Design review of an antibody Fv against a DUF309 protein

The binder covers a mostly helical surface on a DUF309 domain-containing protein from Megalodesulfovibrio gigas, where aromatic and aliphatic side chains lie among charged and polar ones. The target sequence may represent a single domain of that protein. Every structure here is a model, and each gain, loss or tie is estimated by computation rather than measured.

Target sequence: MLLQAVAAFNARAYWDCHYLLEPLWLADRNPTRDFFKGLIQVAGGLYHVDRNNRAGAVSLLHKGPAYLRPFAPQCQGLDVAACRIQAAAVLEFVQAVPPALPLPALPDTLRPRL

Starting Fv: VH: QVQLVQSGAEVKKPGSSVKVSCKASGGTGDFNLISWVRQAPGQGLEWMGWIYHLLDTTNYAQKFQGRVIITADESSNTAYMELNSLKSEDTAVYYCAKLRRLFDLSNVSPMRFVLPIWGQGTMVTVSS VL: DIVLTQTPLSLPVSLGDQASISCRSSQSLVDSNGNTYLHWYLQKPGQSPKLLIYKVSNRASGVPDRFSGSGSGTDFTLKISRVEAEDLGVYFCSQTFSDGTETFGAGTKLELK

Numbering runs sequentially along each chain and follows no antibody scheme. Binder residues are marked VH or VL, and unmarked residues belong to the target. At the start, CDR-H2 reaches His18, Glu22, Trp25 and a patch extending from Lys37 to Lys63, while CDR-H3 lies along the helical stretch from Trp15 to Pro23 and touches Met1. Each candidate is made from, and compared with, the best design so far, called the parent sequence.

Candidate 1. VH N107G removes a CDR-H3 side chain that only grazes Tyr19. The candidate scores far below the parent sequence and is dropped. The glycine brushes Trp15 and Asp16, and VH Tyr52 and VH Leu55 pick up contacts, but VH Phe103 comes off Glu22 and Pro23, and VH Val108 comes off Asp16. Since the asparagine does so little directly, the likely cause is that a flexible glycine lets the loop shift.

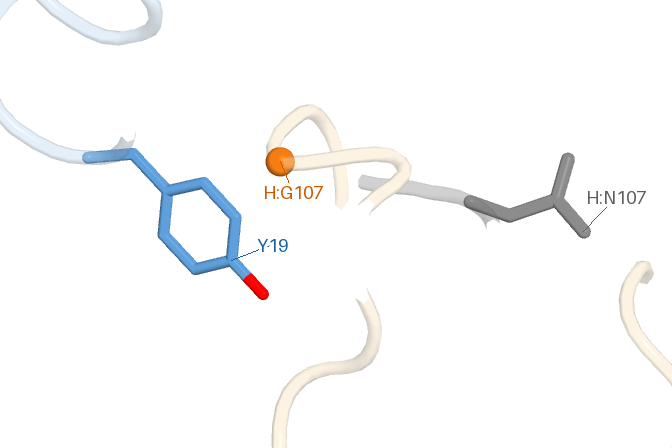
VH N107G near target Tyr19, with the earlier binder laid onto the new pose; in the close-ups the old side chain is gray, the new one orange and target residues blue. The close-ups each come from a single predicted structure, whose polar contacts are dashed; the text goes by what most predictions agree on, which may be fewer bonds.

Candidate 2. VH D56H replaces a CDR-H2 aspartate that hydrogen-bonds to Ser59, packs against Leu60 and forms a salt bridge with Lys63. Predicted affinity is higher, and this becomes the parent sequence. The histidine gives up both polar interactions and rests on Gly56 and Leu60 of the target. A carboxylate is costly to strip of water, and against this partly nonpolar patch the salt bridge may not repay that cost.

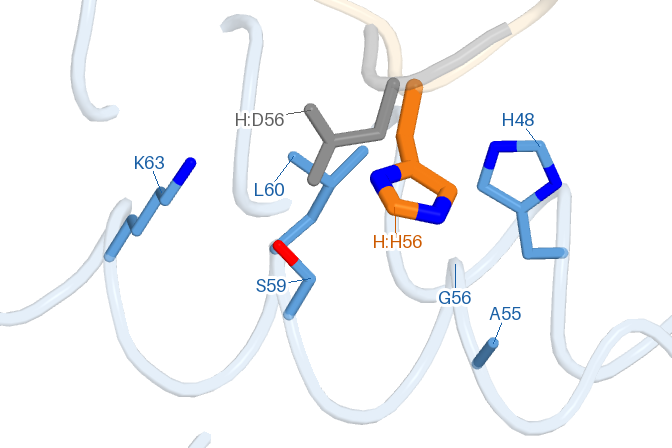
VH D56H beside target His48, Ala55, Gly56, Ser59, Leu60 and Lys63.

Candidate 3. VL G100S adds a small polar side chain in CDR-L3, where the glycine has no stable contact with the target. The modelled interface improves, and the replacement is carried forward with VH D56H. The serine also stays clear of the target, and the only new contact is VH His56 settling against Ser59. Serine might restrain the light-chain loop, but the contacts do not explain the gain.

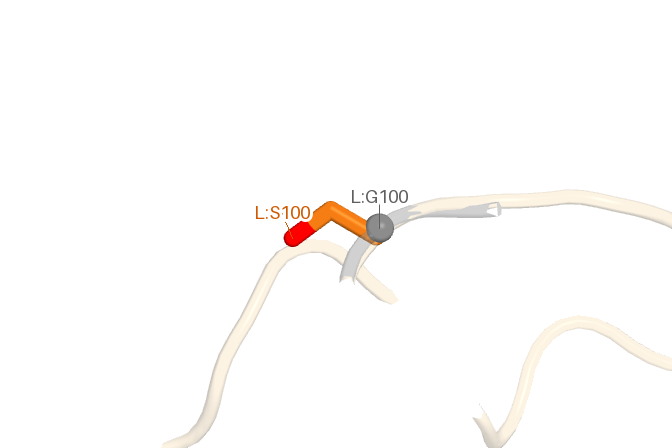
VL G100S, with no target residue near enough to be drawn.

Candidate 4. VH N107G is tried again on the updated parent sequence, where the asparagine still just brushes Tyr19. It is predicted to be very harmful and is not kept. The glycine remains at the edge of Tyr19, while VH Leu105 leaves Met1, VH Val108 leaves Tyr19, and VH Ser109 loses its backbone hydrogen bond to Trp15. CDR-H1 and CDR-H2 gain some contacts. The details differ from candidate 1, but both models show other CDR-H3 residues losing their hold, which supports a role for this position in shaping the loop.

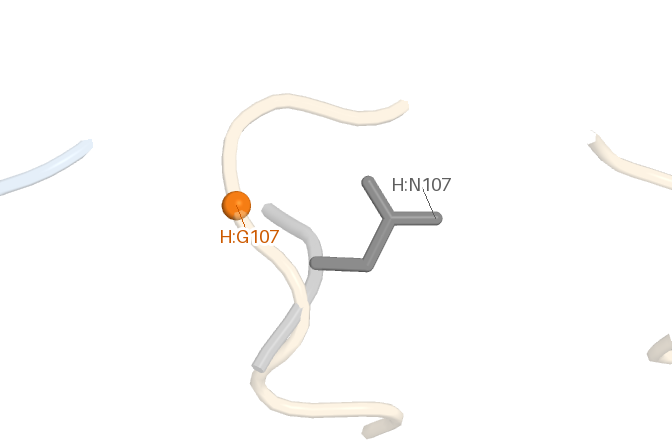
VH N107G in the updated parent sequence, with no target residue close enough to show.

Candidate 5. VH Y52N shortens a CDR-H2 residue whose ring lies against His18 and which hydrogen-bonds to Glu22. Predicted affinity is much lower, so the parent sequence stands. Asparagine hardly reaches His18 and makes no bond to Glu22. VH Arg101 gains packing on Tyr19, but VH His56 slips off Gly56 and Ser59, and the backbone bond from VH Ser109 to Trp15 disappears. The loss of the ring, with nothing added to make up for it, probably leaves this part of the interface poorly supported.

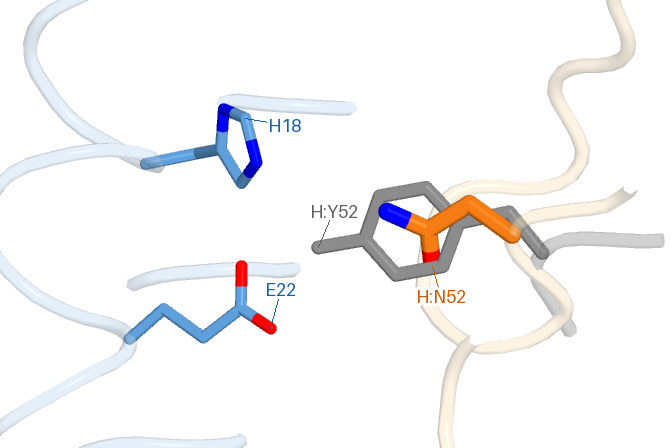
VH Y52N with target His18 and Glu22.

Candidate 6. VH L105I swaps a CDR-H3 leucine that packs against Met1 for its isomer. The modelled interface deteriorates sharply, and leucine stays. Isoleucine still reaches Met1, and the one contact lost is the backbone hydrogen bond between VH Ser109 and Trp15. Isoleucine branches closer to the backbone and may strain the loop, although so small a change in contacts accounts poorly for so large a drop.

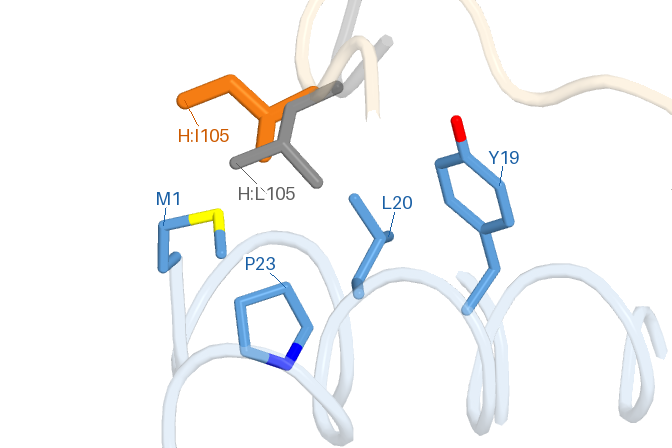
VH L105I near target Met1, Tyr19, Leu20 and Pro23.

Candidate 7. VH T28D and VH L54W are made together. The CDR-H1 threonine only grazes Arg29, whereas the CDR-H2 leucine sits among Trp25, Lys37, Ile40 and Gln41 and makes a backbone hydrogen bond to Gln41. The pair scores below the parent sequence, and neither is retained. The aspartate finds no lasting partner, and the tryptophan keeps the leucine's contacts without reaching anything new. VH Asp30 takes over from VH Asn32 against Trp25 and VH Arg101 packs onto Glu22, while VH Tyr52 loses its packing on His18 and VH His56 leaves Ser59. The larger ring may be displacing its neighbors, but its effect cannot be separated from that of the added charge.

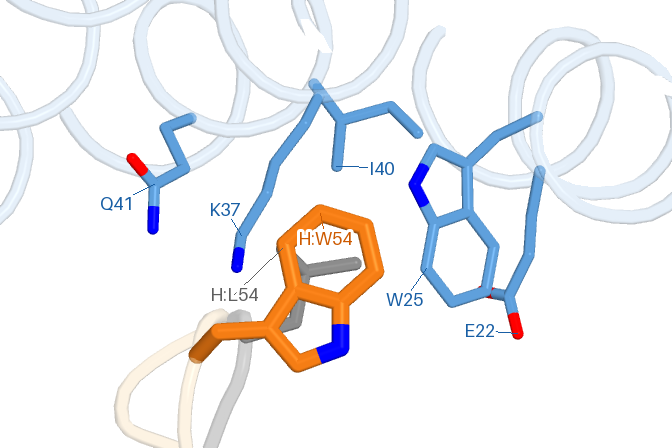
VH L54W with target Glu22, Trp25, Lys37, Ile40 and Gln41.

Candidate 8. VL D99K reverses the charge of a CDR-L3 residue that makes no steady contact with the target. Predicted affinity falls far below that of the parent sequence, and the replacement is discarded. The lysine does not engage the target either. VH Arg101 gains packing on Glu22 and VH His56 loses Ser59, which is too little to explain the result. The aspartate may help organize the binding loops from within the Fv.

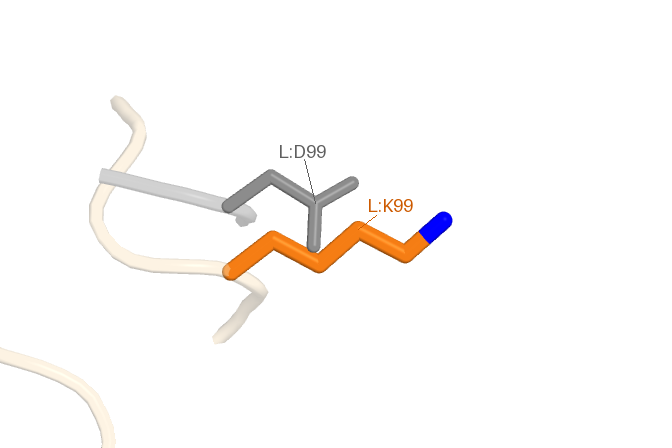
VL D99K, with no target residue within drawing range.

Candidate 9. VH H56A trims the histidine that rests on Gly56, Ser59 and Leu60 to a methyl group. The replacement is predicted to be harmless but brings no gain, so histidine remains. Alanine touches only Leu60. The ring's wider packing thus seems dispensable, which suggests that candidate 2 owes more to removing the aspartate than to adding histidine.

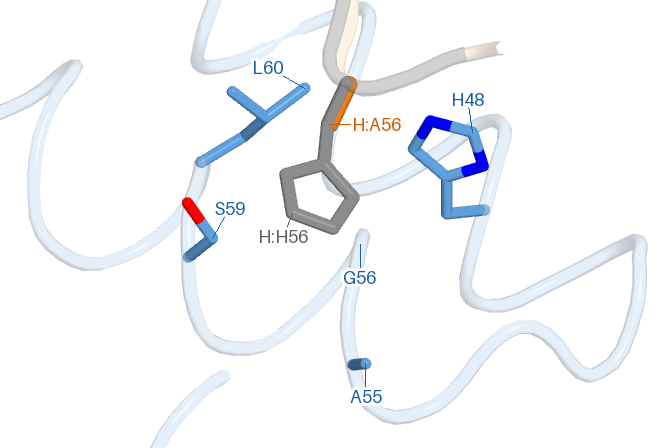
VH H56A beside target His48, Ala55, Gly56, Ser59 and Leu60.

Candidate 10. VH L55S puts a small polar residue in place of a CDR-H2 leucine that packs against His18 and hydrogen-bonds to His48 through its backbone. The candidate scores far below the parent sequence and is set aside. The model cannot place this binder with confidence, so no new contacts can be read. Serine could in principle make the same backbone bond, which points to the loss of the leucine's nonpolar bulk as the likely cause.

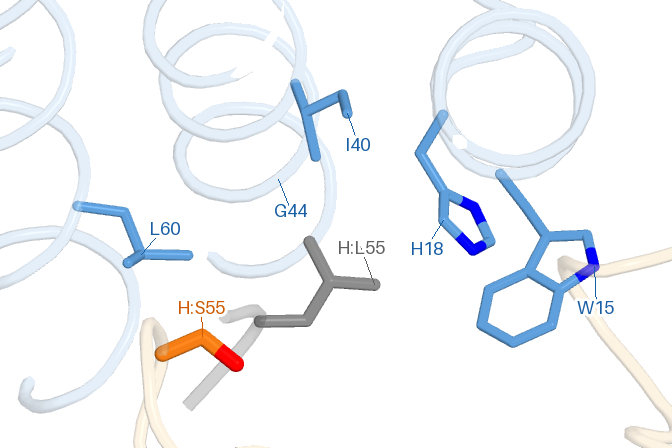
VH L55S laid onto the earlier design's pose, with target Trp15, His18, Ile40, Gly44 and Leu60.

Candidate 11. VH N107Q lengthens the asparagine at the edge of Tyr19 by one carbon. Predicted affinity is about the same, and the parent sequence is kept. Glutamine likewise only skims Tyr19. VH Asp30 gains packing on Trp25 and a salt bridge with Lys37, with no net benefit. The other CDR-H3 contacts survive, unlike with glycine, so the position seems to need a side chain to hold the loop's shape while being flexible about its length.

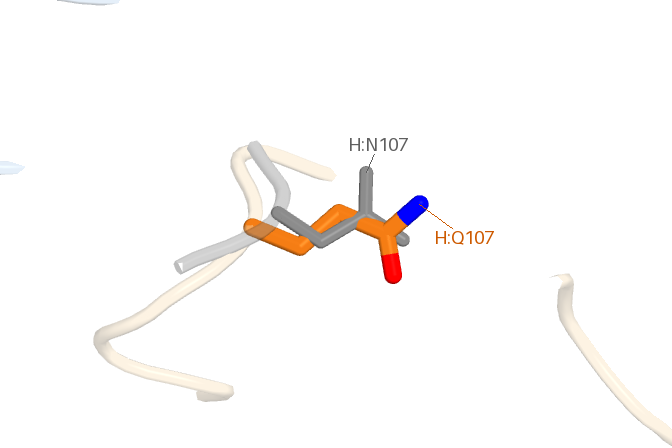
VH N107Q, with no target residue close enough to appear.

Candidate 12. VH H56D restores the starting aspartate in place of the histidine lying on Gly56, Ser59 and Leu60, this time with VL Ser100 present. The reversion is predicted to be strongly harmful and is not adopted. The hydrogen bond to Ser59 and the salt bridge with Lys63 return, and Leu60 remains in contact. Elsewhere VH Leu55 and VH Arg101 gain packing, but VH Ser109 loses its hydrogen bonds to Trp15 and Tyr19. With histidine and alanine both suiting the site, the aspartate's charge is the probable liability, however attractive its salt bridge looks.

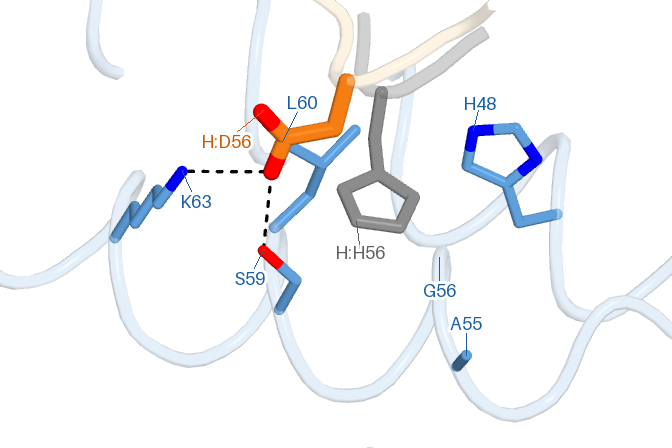
VH H56D beside target His48, Ala55, Gly56, Ser59, Leu60 and Lys63.

Candidate 13. VH L54I moves the branch point of the leucine nestled among Trp25, Lys37, Ile40 and Gln41. The modelled interface deteriorates markedly, and the parent sequence is unchanged. Isoleucine touches the same residues and keeps the backbone bond to Gln41. Around it, however, VH Tyr52 and VH Leu55 pick up Trp15, VH His56 trades its packing on Gly56 and Ser59 for a hydrogen bond to Ser59, and VH Phe103 leaves Glu22. The site appears sensitive to shape, with a different side chain shifting how the whole loop sits.

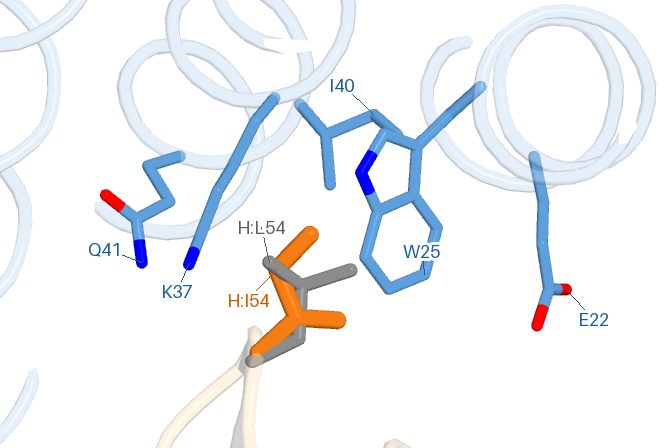
VH L54I with target Glu22, Trp25, Lys37, Ile40 and Gln41.

Candidate 14. VH Y52N and VH T57M are combined in CDR-H2. The tyrosine packs against His18 and hydrogen-bonds to Glu22, while the threonine only brushes His48. This candidate scores above the parent sequence and takes its place, carrying both replacements. The asparagine has no stable target contact and VH Asn32 leaves Trp25, but the methionine packs against Trp15, Tyr47 and His48. A long, flexible, sulfur-containing side chain is well suited to such a group of rings. Because VH Y52N alone does so poorly on the same parent sequence in candidate 5, the methionine appears responsible for the recovery. VH T57M is not tested alone, so it is unknown whether the asparagine makes room for it or is merely tolerated.

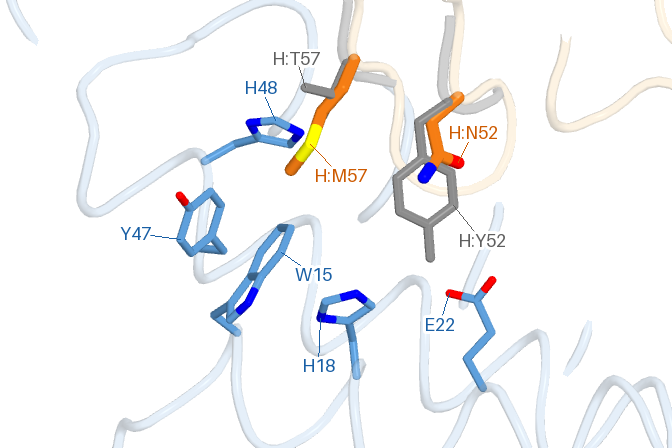
VH T57M and VH Y52N with target Trp15, His18, Glu22, Tyr47 and His48.

Candidate 15. VH F103P replaces the CDR-H3 phenylalanine that lies across Tyr19, Glu22 and Pro23. Predicted affinity is far lower, and phenylalanine is retained. The model gives no reliable placement for this variant. Proline both removes a broad aromatic face and constrains the backbone next to VH Asp104, whose own backbone bonds to Tyr19, so either effect could be responsible.

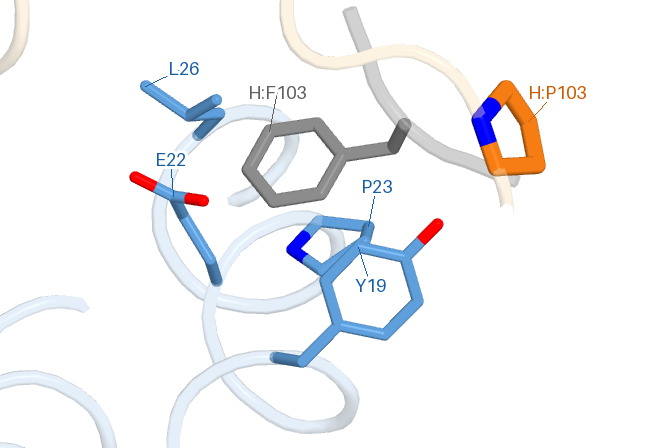
VH F103P near target Tyr19, Glu22, Pro23 and Leu26.

The best design overall is candidate 14, which carries VH Y52N, VH D56H, VH T57M and VL G100S. It scores far above the starting Fv, and its interface is modelled with confidence.

Final Fv: VH: QVQLVQSGAEVKKPGSSVKVSCKASGGTGDFNLISWVRQAPGQGLEWMGWINHLLHMTNYAQKFQGRVIITADESSNTAYMELNSLKSEDTAVYYCAKLRRLFDLSNVSPMRFVLPIWGQGTMVTVSS VL: DIVLTQTPLSLPVSLGDQASISCRSSQSLVDSNGNTYLHWYLQKPGQSPKLLIYKVSNRASGVPDRFSGSGSGTDFTLKISRVEAEDLGVYFCSQTFSDSTETFGAGTKLELK

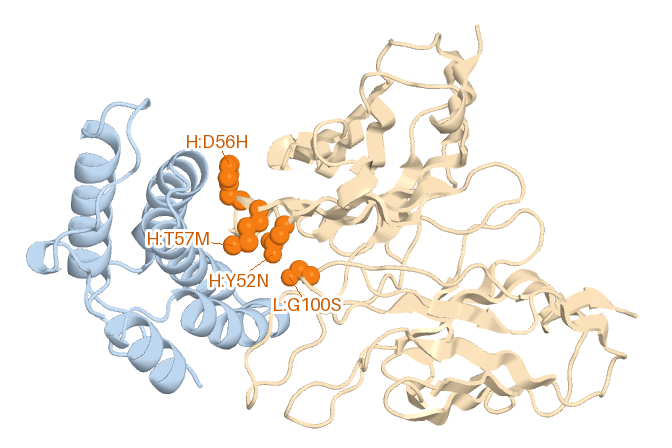
The whole final complex, with the target pale blue, the binder pale orange and the side chains that differ from the start shown as orange spheres.

The predictions favor a binder that grips this target with nonpolar side chains from CDR-H2 and CDR-H3. In CDR-H2 they favor leucine at VH 54 against Trp25, Lys37 and Ile40, and leucine at VH 55 against His18, with backbone hydrogen bonds to Gln41 and His48 respectively. VH 56 does best uncharged against Leu60, as histidine or alanine, and methionine at VH 57 reaches Trp15, Tyr47 and His48. Tyrosine at VH 52 proves expendable only alongside that methionine.

In CDR-H3 the models favor phenylalanine at VH 103 across Tyr19, Glu22 and Pro23, leucine at VH 105 against Met1, Tyr19 and Leu20, and asparagine or glutamine at VH 107. The final model also has VH Arg101 engaging His18 and Glu22, VH Asp104 bonding to Tyr19, VH Val108 on Asp16 and Tyr19, VH Ser109 bonding to Trp15 and Tyr19, and framework VH Glu74 reaching Lys37 and Tyr67, though none of these positions is varied. In the light chain, VL Asp99 and VL Ser100 are preferred despite making no steady target contact.

The predictions argue against isoleucine at VH 54 or VH 105, serine at VH 55, aspartate at VH 56, proline at VH 103, glycine at VH 107 and lysine at VL 99, as well as the pairing of VH T28D with VH L54W.